Designing a nanobody against a phage tail assembly protein

The target is a phage tail assembly protein from Pseudomonadota, or possibly one domain of it: MDITLKHPVKLATGQTIGKVTLRRPKVKDLKAAQRVSDKAEEQELALIALLAGLTPEDIEELDLADYKAIAESFRAMLDTQG

The starting nanobody, numbered sequentially along its chain: QVQLQESGGGLVQAGGSLRLSCAASGSILRYMNVGWYRQAPGKEREFVAGITNTGGTKYADSVKGRFTISRDNDTVYLQMNSLKPEDTAVYYCAADFLILLSGWANPAYWGQGTQVTVSS

Predicted complex (target, then binder):
């Protein structure tokens, strides 16, 4: 699922992106994110980064409105009403 | 789709105790942040207690010292002690994988609710 960023972000690699692509989550992704930290917020960042093919540090650089759009897309992928 | 089920509600006299339980379909609850919410007649639904997927807890001021939220891998519990008539409400379990932006305000998944009635 593609999310167009309202505020393009510069990645740690120096590359600037205007779009984030999330893949559908699997149970193994939840397990992997849970192993990253004892803190729920850090696990959430790790999960989103894993699905986006980015690092948690890259996700931390996003505008909050763009992160909100990404979180909404994640929830929509879990919705079975589609 | 994640489905939540509460249990343990009922009628109890003031000063008594109840223990609510929340479980999810498919053993997925262990990865989720889980909260308890309640709605009394004529009132807006309010947050009661929450526990993150790593065990961090938060309580509404009105229940601190009386209620304890806890979890094992598949179930979240709300131990309610020293119950008062003001605690009478429908209690909902709600859960989400995400907590960073909204905290406890807008969980994605909700149970059907269980009635707790505290008589004087």

All structures and binding outcomes here are computed predictions, not measurements.

Q: What do L98K and L101P in CDR3 do to the starting design?

A: Predicted affinity falls, and no reliable pose emerges. The binder's L98 rests against target E44, A71 and F74, and its L101 against target Y67 and K68. Lysine may bring charge into a largely nonpolar site, while proline restricts the backbone. The starting design stays.

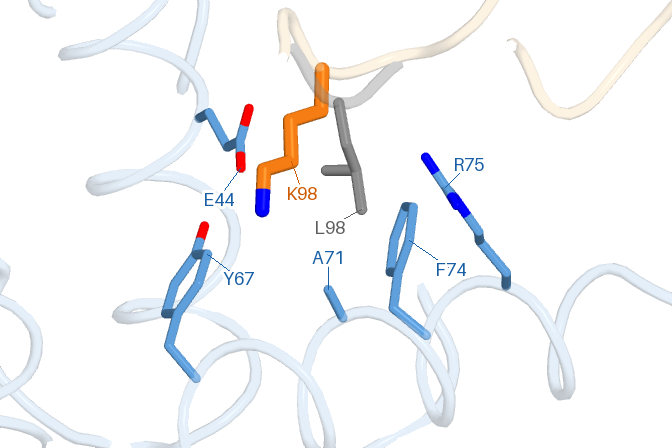
L98K, overlaid on the earlier pose, near target E44, A71 and F74, with the old side chain gray, the new one orange and target residues blue. Each close-up shows one of several predicted models, with close polar atoms joined by dashes; a bond that most other predictions lack is treated as absent in the text.

Q: How do I28W in CDR1 and N53Y in CDR2 fare?

A: Computed binding goes down, with the nanobody's placement uncertain. The original I28 only grazes target L30, but N53 hydrogen-bonds to target Q43, a link the much longer tyrosine may be unable to keep.

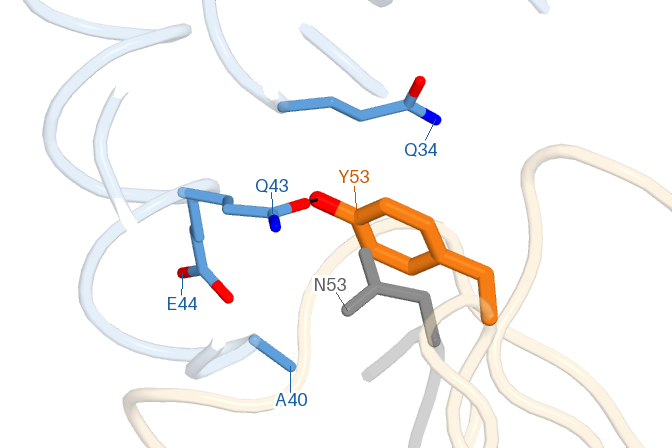
N53Y near target Q34, A40, Q43 and E44.

Q: What follows from Y31M in CDR1 and L100G in CDR3?

A: The modelled interface deteriorates, leaving no dependable pose. The binder's Y31 lies against target L30, K31 and Q34. Its L100 meets target E41, L45 and Y67, with a backbone hydrogen bond to E44. Losing an aromatic ring and a whole leucine side chain probably sacrifices packing.

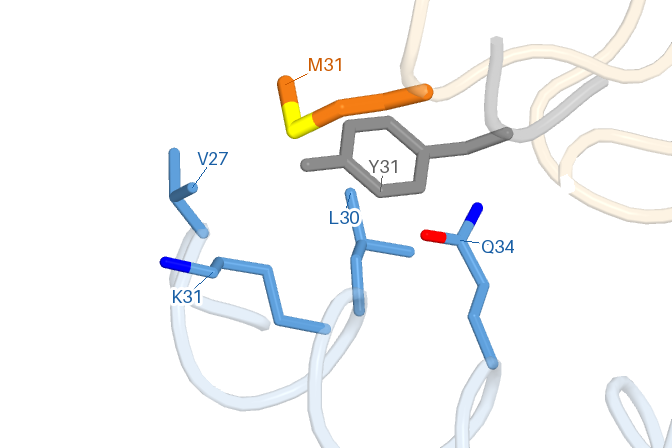
Y31M near target L30, K31 and Q34.

Q: What about T52M in CDR2 with I99N in CDR3?

A: Predicted affinity decreases, and the binding geometry is unresolved. T52 normally touches target A40, while I99 hydrogen-bonds through its backbone to target E44. Asparagine could make that bond too, so the old contacts leave the cause unclear.

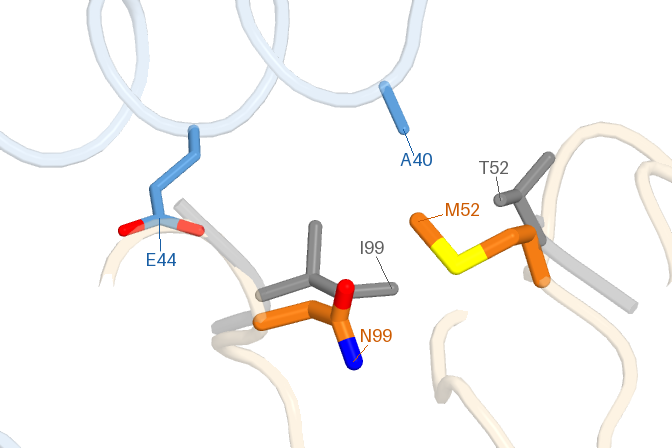
I99N and T52M near target A40 and E44.

Q: How does the design respond to T54A in CDR2 and F97V in CDR3?

A: Computed binding goes down, without a trustworthy pose. Alanine lacks the hydroxyl of T54, which hydrogen-bonds to the backbone of target D38. Valine may be too short to replace F97 against the hydrophobic target residues L30, F74 and L78.

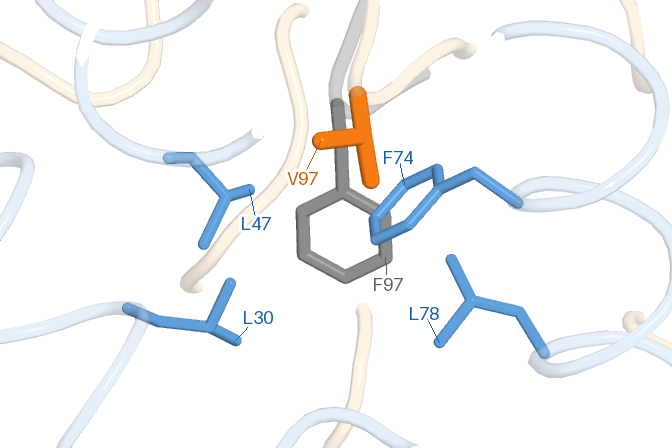
F97V near target L30, F74 and L78.

Q: What happens with T54G in CDR2 and L100I in CDR3?

A: Predicted affinity rises sharply. G54 gives up the hydrogen bond to target D38 and only brushes D38 and Q43, so that bond appears dispensable. I100 keeps leucine's contacts and now also packs against target E44. Isoleucine's branching may fit better, or glycine may relax CDR2. Both replacements carry forward in the best design so far.

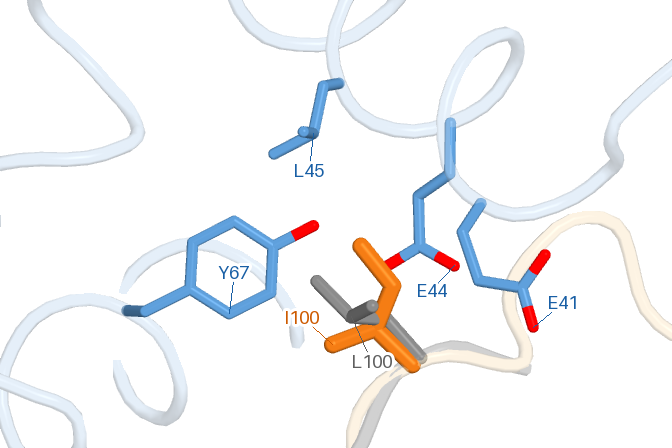
L100I near target E41, E44, L45 and Y67.

Q: What do I99M and Y109N, both in CDR3, do to this design?

A: The modelled interface deteriorates badly, and no firm pose is found. Before the change, I99 packs against target A40 besides bonding to E44, while Y109 only skims target L78 and D79. Flexible methionine may brace the loop less well than isoleucine.

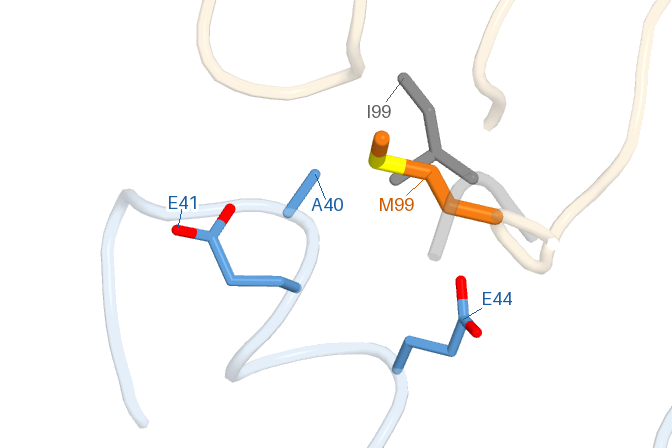
I99M near target A40, E41 and E44.

Q: How does L98K fare alongside I28Y in CDR1?

A: Predicted affinity falls steeply, with no credible placement. I28 has no lasting target contact here, whereas L98 still sits against target E44, A71 and F74. Suspicion again rests on lysine, although it is never tested alone.

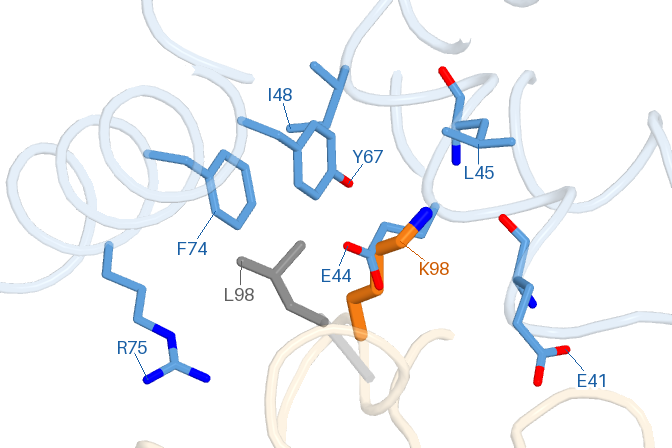
L98K, overlaid on the earlier pose, near target E44, Y67, F74 and R75.

Q: What comes of L98I and L101Q in CDR3?

A: Computed binding goes down a long way, and the pose is uncertain. Isoleucine branches closer to the backbone, which may spoil the fit against target A71 and F74. Polar glutamine may suit target Y67 and K68 less well than leucine does.

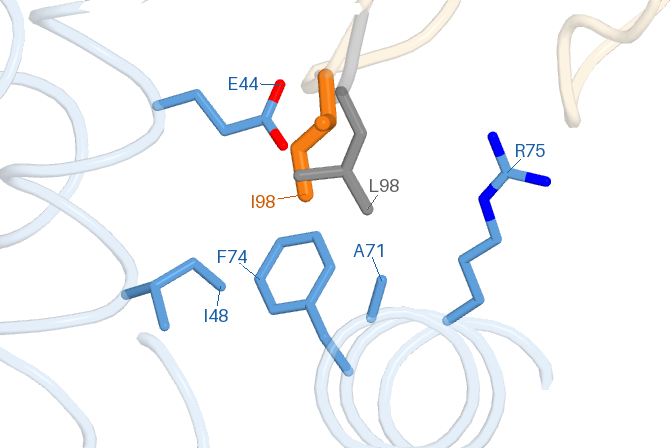
L98I, overlaid on the earlier pose, near target E44, A71 and F74.

Q: And the neighboring CDR3 replacements I100F and L101M?

A: Predicted affinity decreases greatly, without a reliable pose. I100 nestles against target E41, E44, L45 and Y67, with L101 alongside at Y67 and K68. Both new side chains are hydrophobic, so shape is the likelier problem.

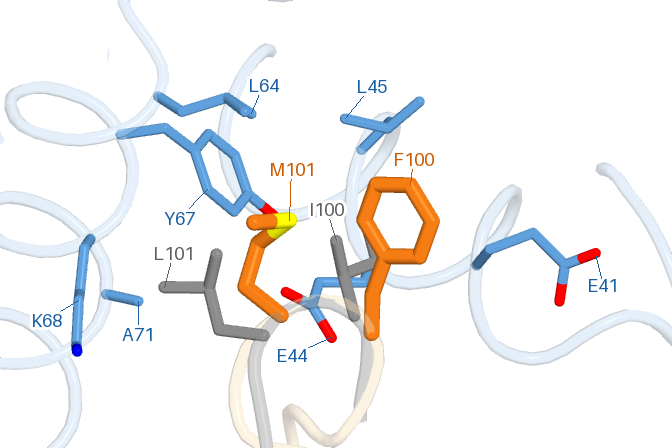
I100F and L101M near target E44, L45, Y67 and K68.

Q: What results from I28R in CDR1 with I99N and N106Y in CDR3?

A: The modelled interface deteriorates severely, and the nanobody's position is unresolved. I28 has no stable target contact and N106 just grazes target R75. That points tentatively to I99, whose nonpolar packing against target A40 asparagine may not reproduce.

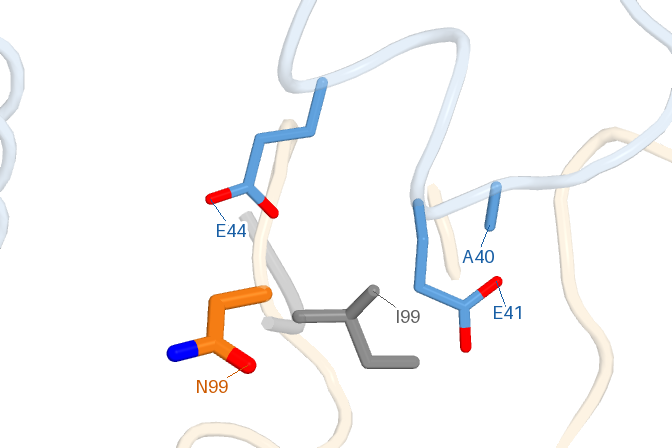
I99N, overlaid on the earlier pose, near target A40, E41 and E44.

Q: What is the effect of N33R in CDR1 and F97L in CDR3?

A: Predicted affinity holds about level. L97 keeps target L30 and F74 but loses L78, and R33 only brushes target A40 and E44. The binder's I99 gains packing against target E41, while its R30 loses a backbone hydrogen bond to target Q34. These shifts may cancel, and neither replacement is kept.

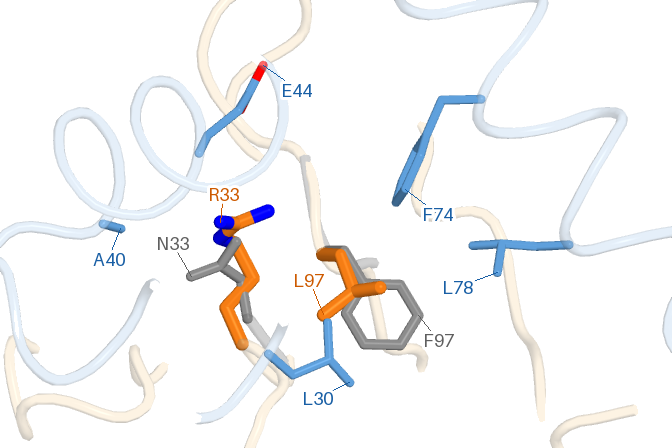
F97L and N33R near target L30, A40, E44, F74 and L78.

Q: How do I28L and N33I in CDR1 work with N53T in CDR2?

A: Computed binding goes up. T53 retains the hydrogen bond to target Q43, L28 lightly touches target L30, and I33, like its predecessor, grazes target A40. The binder's I99 gains packing against target E41, but it also did so in the previous design without a net benefit. No replacement can be credited alone, and all three carry forward.

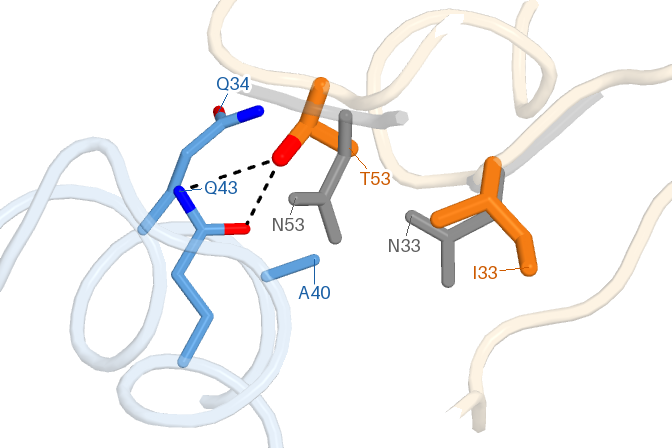
N53T and N33I near target Q34, A40 and Q43.

Q: What do R30K in CDR1 and L98I in CDR3 bring?

A: Predicted affinity falls substantially. The binder's K30 preserves the backbone hydrogen bond to target Q34. I98 still meets target E44, F74 and R75 but loses leucine's contact with A71, suggesting that this site is sensitive to side-chain shape.

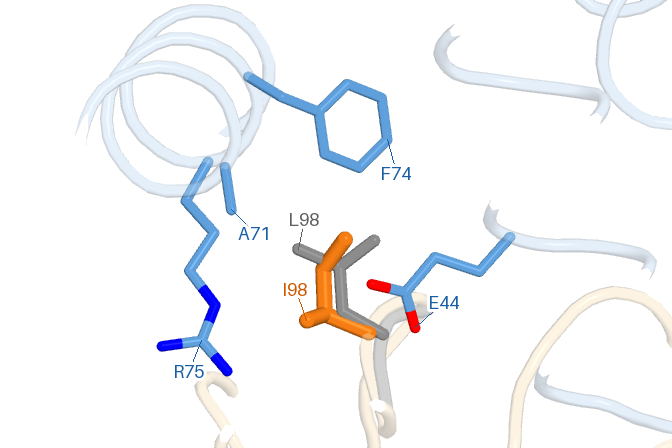
L98I near target E44, A71, F74 and R75.

Q: What happens with G56S in CDR2 and W104F in CDR3?

A: The modelled interface improves. Neither position touches the target consistently before or after, so contacts do not explain the gain, though loop shape might. Both replacements join the best design so far.

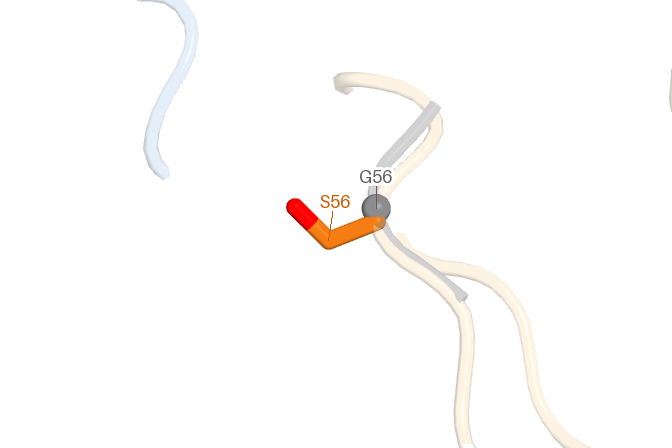
G56S, with no target residue close enough to be drawn.

Q: How does the pairing of Y31R in CDR1 and L98M in CDR3 perform?

A: Computed binding goes down sharply. The binder's R31 keeps tyrosine's packing partners and adds hydrogen bonds to target Q34, but its R30 loses the backbone bond to that residue. M98 reaches target I48 and lets go of R75. The new contacts apparently do not make up for what is disturbed.

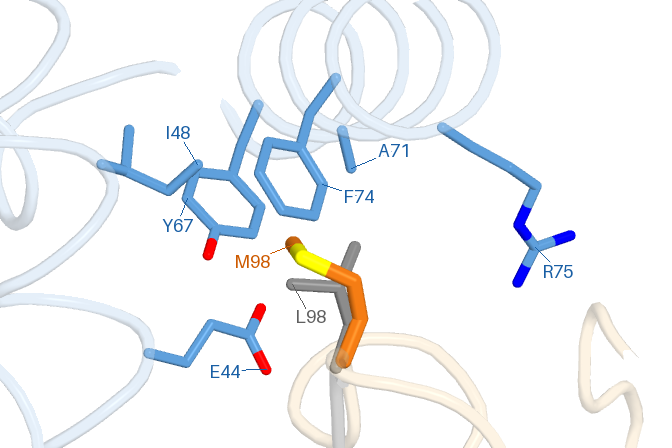
L98M near target E44, I48, A71, F74 and R75.

Q: What follows from T52R and T53N in CDR2?

A: Predicted affinity decreases. R52 trades packing against target A40 for a salt bridge with target E41, while N53 keeps the hydrogen bond to target Q43 and adds packing there. The cause is unclear, but a surface salt bridge may not repay the cost of immobilizing arginine.

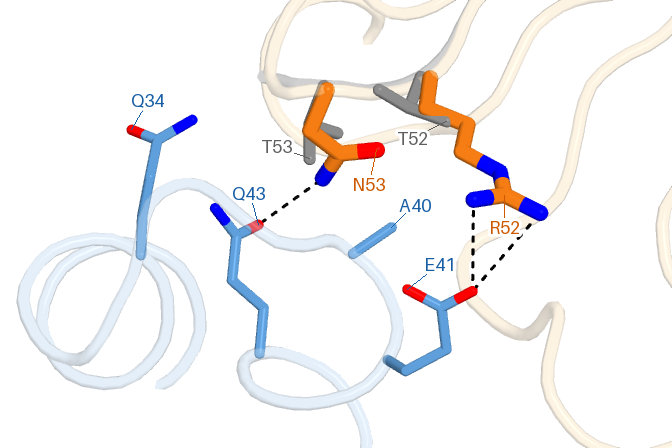
T53N and T52R near target A40, E41 and Q43.

Q: What does R30K in CDR1 do together with L101Y in CDR3?

A: The modelled interface deteriorates greatly. The binder's K30 again keeps its backbone bond to target Q34. Y101 retains target K68 but loses Y67, perhaps because its ring cannot sit where leucine does. R30K appears only in designs that lose heavily, so it may share the blame.

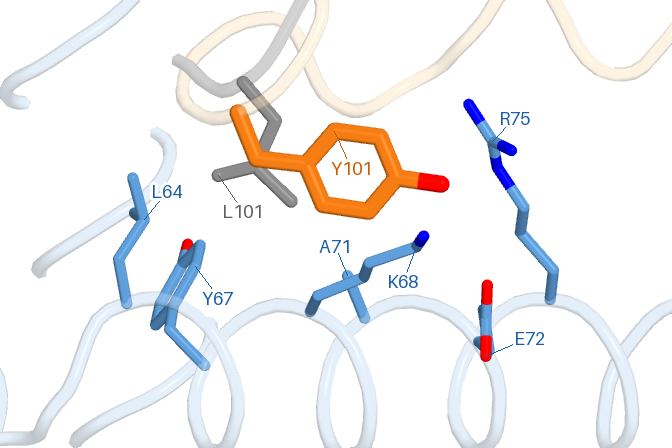
L101Y near target L64, Y67, K68 and A71.

The best design overall carries I28L, N33I, N53T, T54G, G56S, L100I and W104F. Its predicted affinity is far above the starting design's, and its interface is modelled with moderate confidence.

Its sequence is: QVQLQESGGGLVQAGGSLRLSCAASGSLLRYMIVGWYRQAPGKEREFVAGITTGGSTKYADSVKGRFTISRDNDTVYLQMNSLKPEDTAVYYCAADFLIILSGFANPAYWGQGTQVTVSS

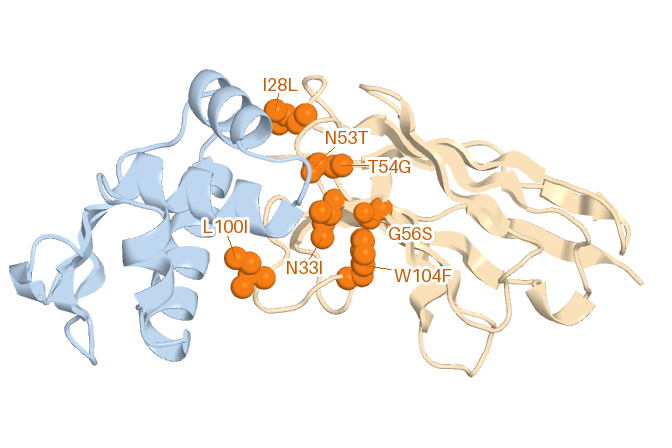
The whole final complex, with the target pale blue, the binder pale orange and side chains that differ from the start as orange spheres.

The predictions favor a hydrophobic CDR3 stretch fitted against the target's helices. Position 97 suits a sizeable nonpolar side chain, with phenylalanine covering target L30, F74 and L78. Leucine is favored at 98, against target A71 and F74, and at 101, against target Y67 and K68. Isoleucine is favored at 99, against target A40 and E41, and at 100, against target L45 and Y67, with both backbones hydrogen-bonding to target E44.

Around this core, the binder's D96 forms a salt bridge with target R75, which A108 also touches. In CDR1, Y31 lies against target L30, K31 and Q34, and R30 bonds to Q34 through its backbone. In CDR2, the predictions favor compact residues, with T52 at target A40, T53 bonding to target Q43, and glycine at 54.

Since replacements always come in groups, individual preferences remain inferences. Still, the predictions argue against charged or polar side chains, glycine or proline at 98 to 101, against aromatic rings at 100 and 101, against even conservative swaps at 98, and against trading established packing for extra polar contacts.